# Fitting a minibinder to ribosomal protein eL18

How does a small helical protein grip a surface that is partly oily and partly charged? This site on the archaeal large ribosomal subunit protein eL18 mixes nonpolar side chains, glutamates and exposed backbone. Covering nonpolar groups generally pays, but polar groups that lose their water need new partners.

Target sequence: MKPTGPTNIRLVRMIRNLEIASRVNDAPIWKAVAEKLRRQTRRRIEVNLWKIEKYSDGVAAVVVPGKVLGEGEITKPVIVAAAGFTRSAKRKIEEAGGKAILLDDYAKINPKGSHTRIVG

Starting binder: PSPEERRKAAQEVVDEKFFAYKESNAPADEAEARREYRQLIRMYEALLASTDDPFHRRRYRNKIAYSRSKLQ

Folding the sequences together gives this model.
């Protein structure tokens, strides 16, 4: 990871916060997500809305260890937790009735990661 | 508090309930979830009536539509 720039600093802090959340809450999912974020230094995971829509049934949230892009549609009110969102992705998620939230913020409200699905 | 602050506070309460019940689709919970989805519909209808903002109205309509689909 690059030590400069606000995005790199936020990513480092997010990874650290997820590792802490995994230990404190005995929740291996957050460690797994942090590891996926760490391994993307060359290539970031980027997931479009059509893929999120495909995998959004029956879960509290879709967890993306990367950035959410705005191509496609979301027709269901789903929580999407990710490292980042394009403006169009966030707007479409919220307009469908869902919630776009950062990964470490979501780990605070669902510490065990119950009923989540990792996409990406 | 302003009308927008009241709307936002109400939305946060209703959204918390909505996402909690979206998770609880177990068979034994279905009858109870249906009763709760009817209540959510009434609560989102009140939120819908409280705002002219097309973005908020669309998000509330989508939650109403989702909740109605759970009553079938």

The binder presents two helices. On its first, Phe18 and Phe19 meet a nonpolar patch around target Pro77 and Ile79. On its third, Phe55, Arg58 and Arg59 face the target helix bearing Arg91, Glu94 and Glu95.

All structures and outcomes here are computed rather than measured, with each change judged by how a structure predictor rates the interface. Every mutant is made from, and compared with, the best design so far, called the incumbent.

## 1. F19Y

What happens when binder Phe19, in the first helix, gains a hydroxyl?

Result: The mutant scores far below the starting design. Phenylalanine rests against target Ile79 and Gly98, but the tyrosine version cannot be placed reliably, so there are no new contacts to explain the loss.

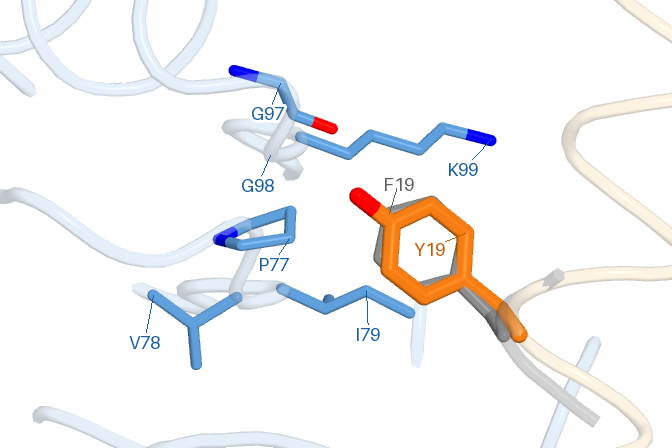
F19Y is overlaid on the earlier pose near target Ile79 and Gly98, with the old side chain gray, the new one orange and target residues blue. Each close-up shows one of several predicted models, with close polar atoms joined by dashes; a bond that most other predictions lack is treated as absent in the text.

## 2. F55L

Can leucine stand in for binder Phe55 in the third helix?

Result: A large predicted loss follows. The ring lies across target Arg91, Glu94 and Glu95, whereas leucine yields no trustworthy arrangement of the complex. A broad, flat face may cover the carbon stems of those charged residues better.

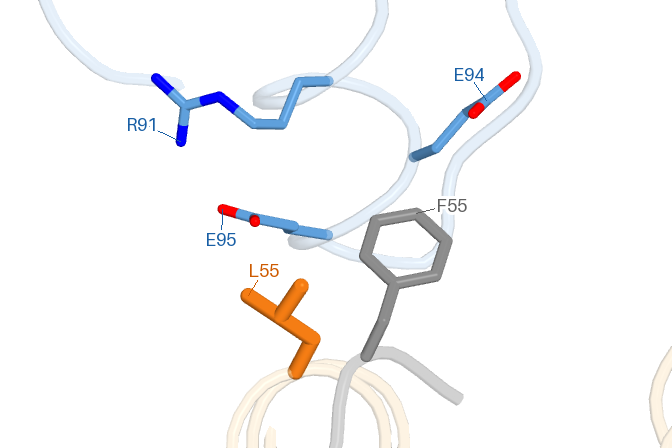
F55L is shown beside target Arg91, Glu94 and Glu95.

## 3. K22M

Suppose binder Lys22, in the first helix, becomes an uncharged methionine. What follows?

Result: This mutant scores far above the incumbent and replaces it. Lysine hydrogen-bonds to the backbone of target Val59, while methionine settles against target Pro77, Val78 and Ile79. A flexible, oily chain probably suits that nonpolar patch. Elsewhere, binder Glu23 reaches target Ile79, and binder Lys63 loses its hydrogen bond to the backbone of target Gly97.

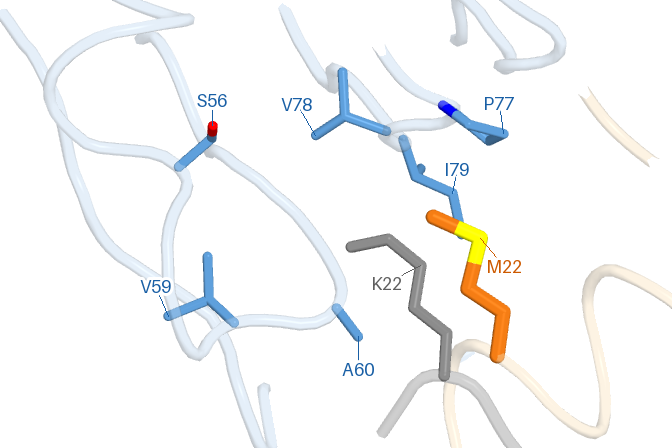
K22M appears with target Val59, Pro77, Val78 and Ile79.

## 4. F55R

With target glutamates nearby, how does arginine fare in place of binder Phe55?

Result: It scores below the incumbent. Arginine forms a salt bridge with target Glu95, but gives up the ring's contact with target Glu94 and sits near the like-charged target Arg91. Binder Arg58 and Asn62 also lose their links to that same Glu95. Repulsion and loss of the ring plausibly outweigh the contacts gained elsewhere.

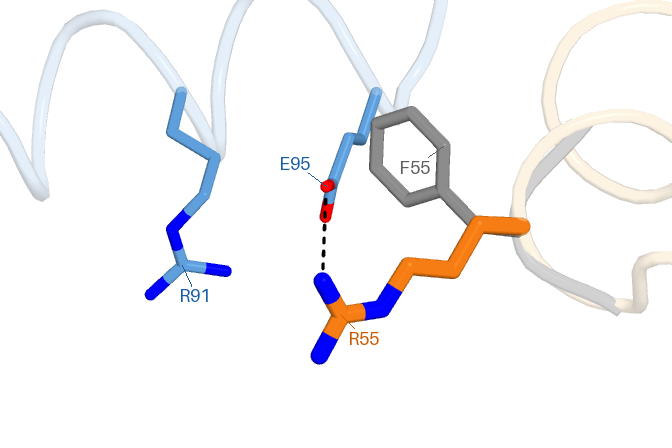
F55R is drawn near target Arg91 and Glu95, with the old binder overlaid on the new pose.

## 5. K63R

Does it matter which positive side chain occupies binder position 63 in the third helix?

Result: The two designs score about level, so lysine stays. Both side chains touch target Gly97, and arginine adds a hydrogen bond to its backbone, perhaps merely replacing one made with water.

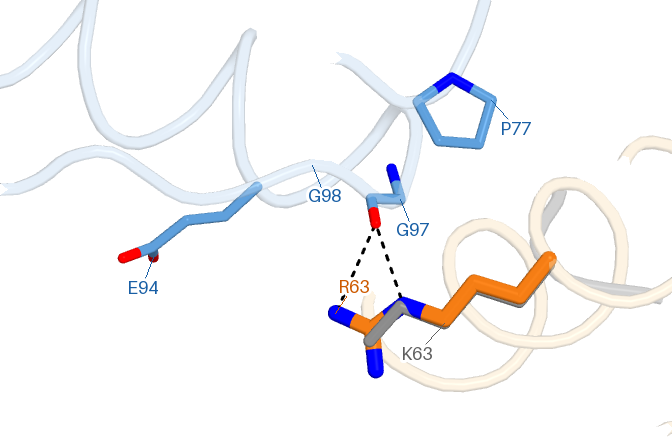
K63R is shown with target Pro77, Glu94, Gly97 and Gly98.

## 6. K8A

What if binder Lys8, early in the first helix, is trimmed to alanine?

Result: The prediction hardly moves, and the incumbent stands. Neither residue keeps a lasting contact with the target, which probably explains the indifference.

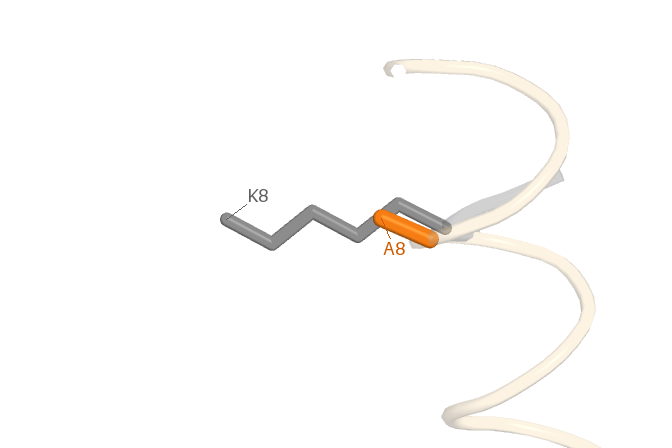
K8A is shown with no target residue near enough to draw.

## 7. S24G

What does glycine do in place of binder Ser24, in the loop after the first helix?

Result: It brings a predicted gain and is carried forward. Serine has no persistent target contact, and glycine only grazes target His115. However, hydrogen bonds appear from binder Glu23 to target Tyr106 and from binder Asn62 to the backbone of target Ala96. Glycine's backbone freedom may let the binder seat itself better.

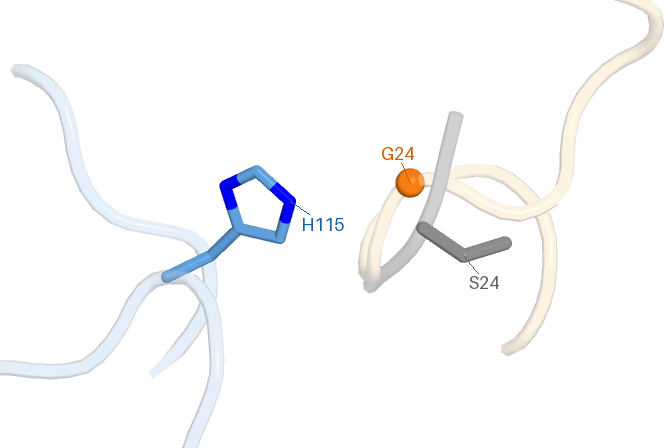
S24G appears beside target His115.

## 8. N62K

How does a longer, charged lysine compare with binder Asn62 in the third helix?

Result: It is roughly a tie, and asparagine remains. Asparagine hydrogen-bonds to the backbone of target Glu95 and Ala96. Lysine still touches that alanine but bonds to the backbone of target Thr75 instead, apparently an even trade.

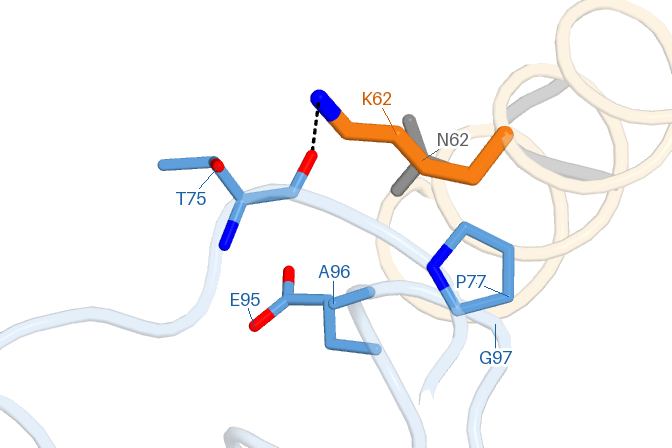
N62K is drawn with target Thr75, Glu95 and Ala96.

## 9. N62A

And if binder Asn62 shrinks to alanine?

Result: The mutant scores about the same and is not kept. Contact with target Ala96 survives, but asparagine's hydrogen bonds vanish, and binder Arg58 no longer leans on target Glu95. Those interactions seem to contribute little on balance.

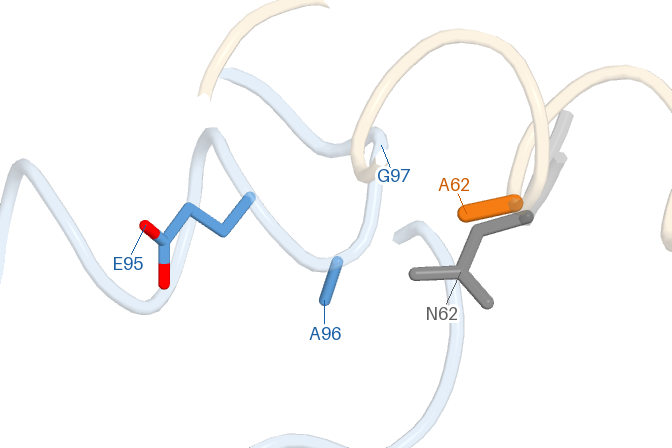
N62A is shown near target Glu95, Ala96 and Gly97.

## 10. N62L

What about leucine, similar in size to binder Asn62 but nonpolar?

Result: The predicted loss is large. Leucine touches target Pro77 and Ala96, and binder Arg59 gains a hydrogen bond to the backbone of target Glu94. Asparagine's hydrogen bonds are gone, but alanine lacks them too, so the contacts alone do not explain this. Oily bulk might shut water away from the target's polar backbone.

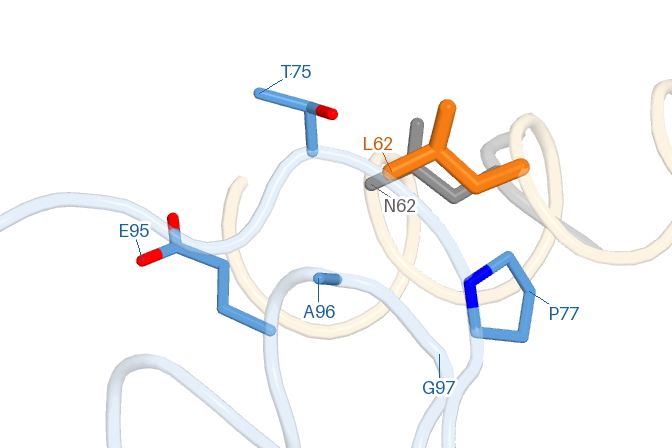
N62L appears with target Pro77, Glu95 and Ala96.

## 11. R59A

What happens when binder Arg59, in the third helix, is cut back to alanine?

Result: No clear difference emerges, and arginine stays. Alanine loses contact with target Glu94 but still touches target Glu95 and keeps the backbone-to-backbone hydrogen bond with it. The positive charge appears dispensable.

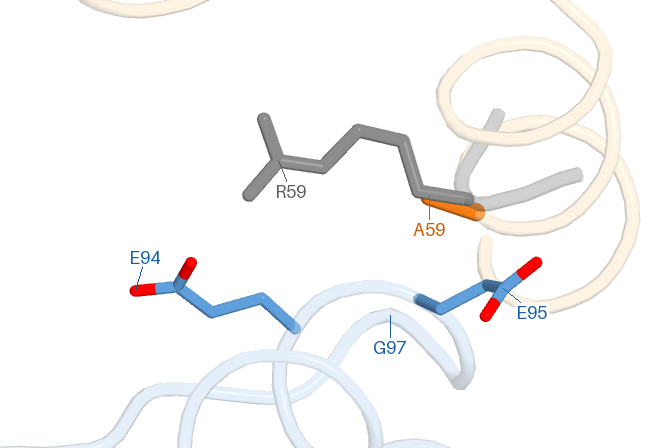
R59A is drawn beside target Glu94, Glu95 and Gly97.

## 12. R59W

How does tryptophan fare at the same binder position?

Result: This mutant scores far below the incumbent. Where arginine lies along target Glu94 and Glu95, tryptophan leaves the binder without a dependable placement. Since alanine is tolerated, rigid bulk is a likelier cause than lost charge.

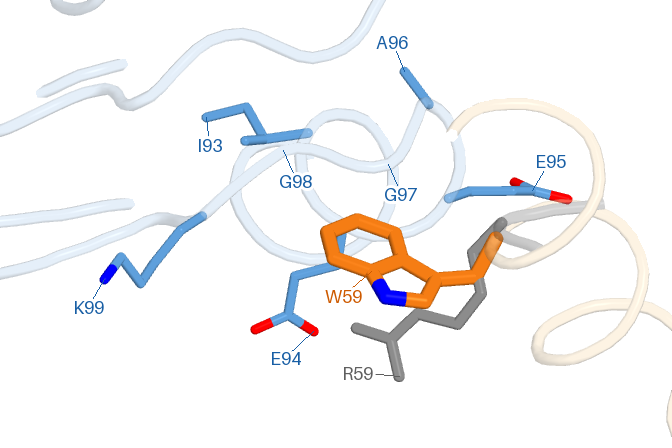
R59W is overlaid on the earlier pose beside target residues Ile93 through Lys99.

## 13. E23I

What follows when binder Glu23, at the end of the first helix, becomes isoleucine?

Result: The mutant scores above the incumbent and takes its place. Glutamate touches target Ile79 and Tyr106, hydrogen-bonding to the latter. Isoleucine instead rests against target Asn110, while its backbone hydrogen-bonds to target Ser114. An uncharged side chain may cost less to draw out of water here.

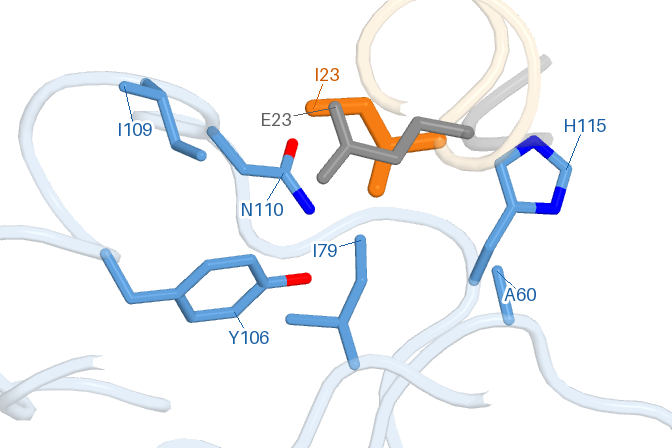
E23I is shown among target Ile79, Tyr106, Ile109 and Asn110.

## 14. F19Y

Now that nearby residues have changed, what does tyrosine do in place of binder Phe19?

Result: This time it scores about level with the incumbent, which keeps phenylalanine. Both rings contact target Ile79, Gly98 and Lys99, and tyrosine adds hydrogen bonds to the backbone of target Gly97 and Gly98. The same change gives a large predicted loss in the starting design, so the improved interface may be more forgiving.

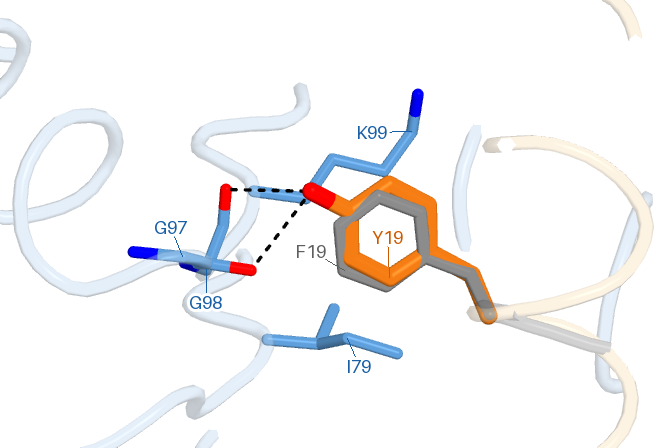
F19Y appears with target Ile79, Gly97, Gly98 and Lys99.

## 15. R59K

Can lysine take over from binder Arg59?

Result: Neither a gain nor a loss is predicted, so the incumbent holds. Lysine preserves the contacts with target Glu94 and Glu95, including the hydrogen bond between backbones, which fits the unchanged outcome.

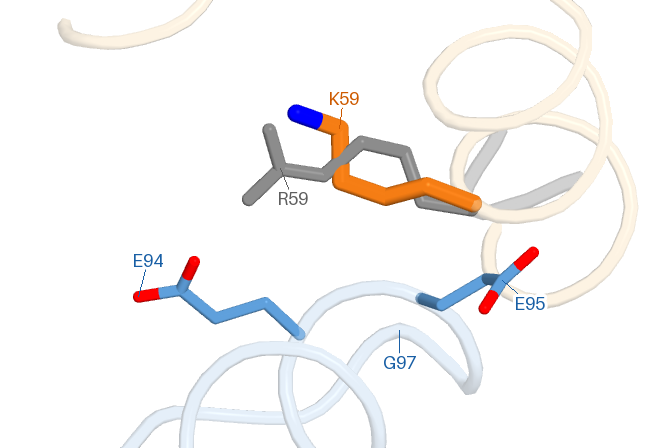
R59K is drawn near target Glu94, Glu95 and Gly97.

## 16. R58K

What does the same swap do next door, at binder Arg58?

Result: The outcome is essentially unchanged, and arginine is retained. Lysine still touches target Glu95 but lacks arginine's salt bridge to it. That ion pair may be worth little, as is common where water competes for the charges.

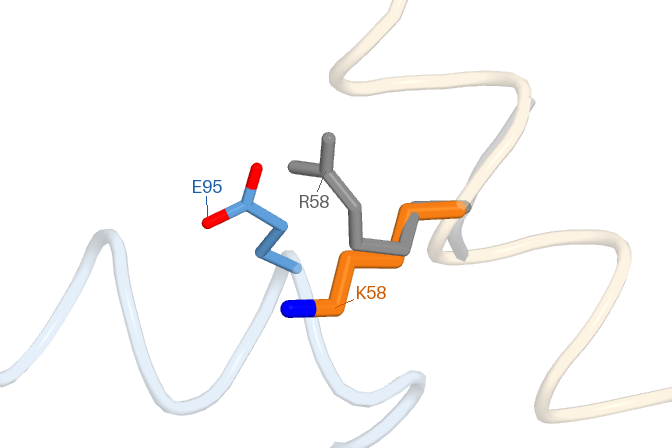
R58K is shown beside target Glu95.

## 17. I23V

What if binder Ile23 is shortened by one carbon to valine?

Result: The mutant scores on a par with the incumbent, and isoleucine stays. Valine keeps the contact with target Asn110 and the backbone hydrogen bond to target Ser114, and also touches target Tyr106. Either branched, nonpolar residue seems to serve.

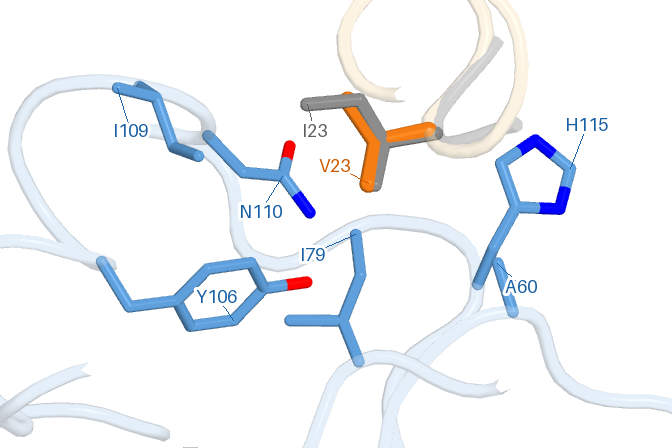
I23V appears among target Ile79, Tyr106, Ile109 and Asn110.

## What does this target want from a binder?

The best design carries K22M/E23I/S24G and scores far above the start, with a confidently predicted interface.

Final binder: PSPEERRKAAQEVVDEKFFAYMIGNAPADEAEARREYRQLIRMYEALLASTDDPFHRRRYRNKIAYSRSKLQ

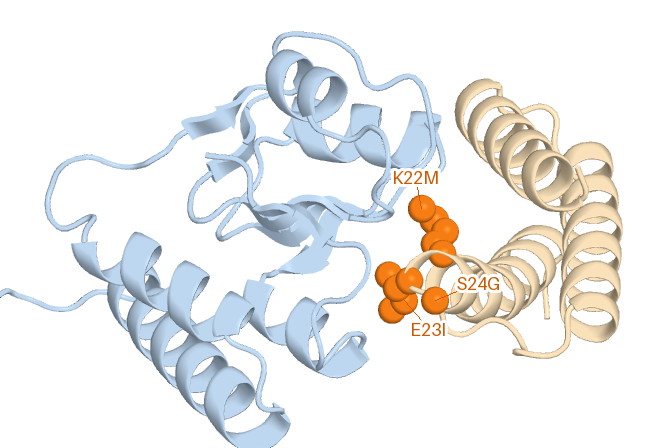
The final complex shows the target in pale blue and the binder in pale orange, with side chains that differ from the start as orange spheres.

On the binder's first helix, the predictions favor nonpolar side chains: methionine at 22 against target Ala60 and Pro77, and isoleucine or valine at 23 near target Asn110, followed by glycine in the loop at 24. The ring at binder position 19 covers target Ile79, Gly98 and Lys99, and phenylalanine is the safer choice because tyrosine's effect depends on its surroundings. Binder Phe18 and Tyr66 also meet target Pro77, though no mutant tests them.

On the binder's third helix, the predictions favor phenylalanine at 55, lying across target Arg91, Glu94 and Glu95. The binder's polar positions allow more choice: arginine or lysine at 58 and 63, either of those or alanine at 59, and asparagine, lysine or alanine at 62. An extra hydrogen bond does not by itself promise a predicted gain. The residues to avoid on this helix are leucine or arginine at 55, tryptophan at 59 and leucine at 62.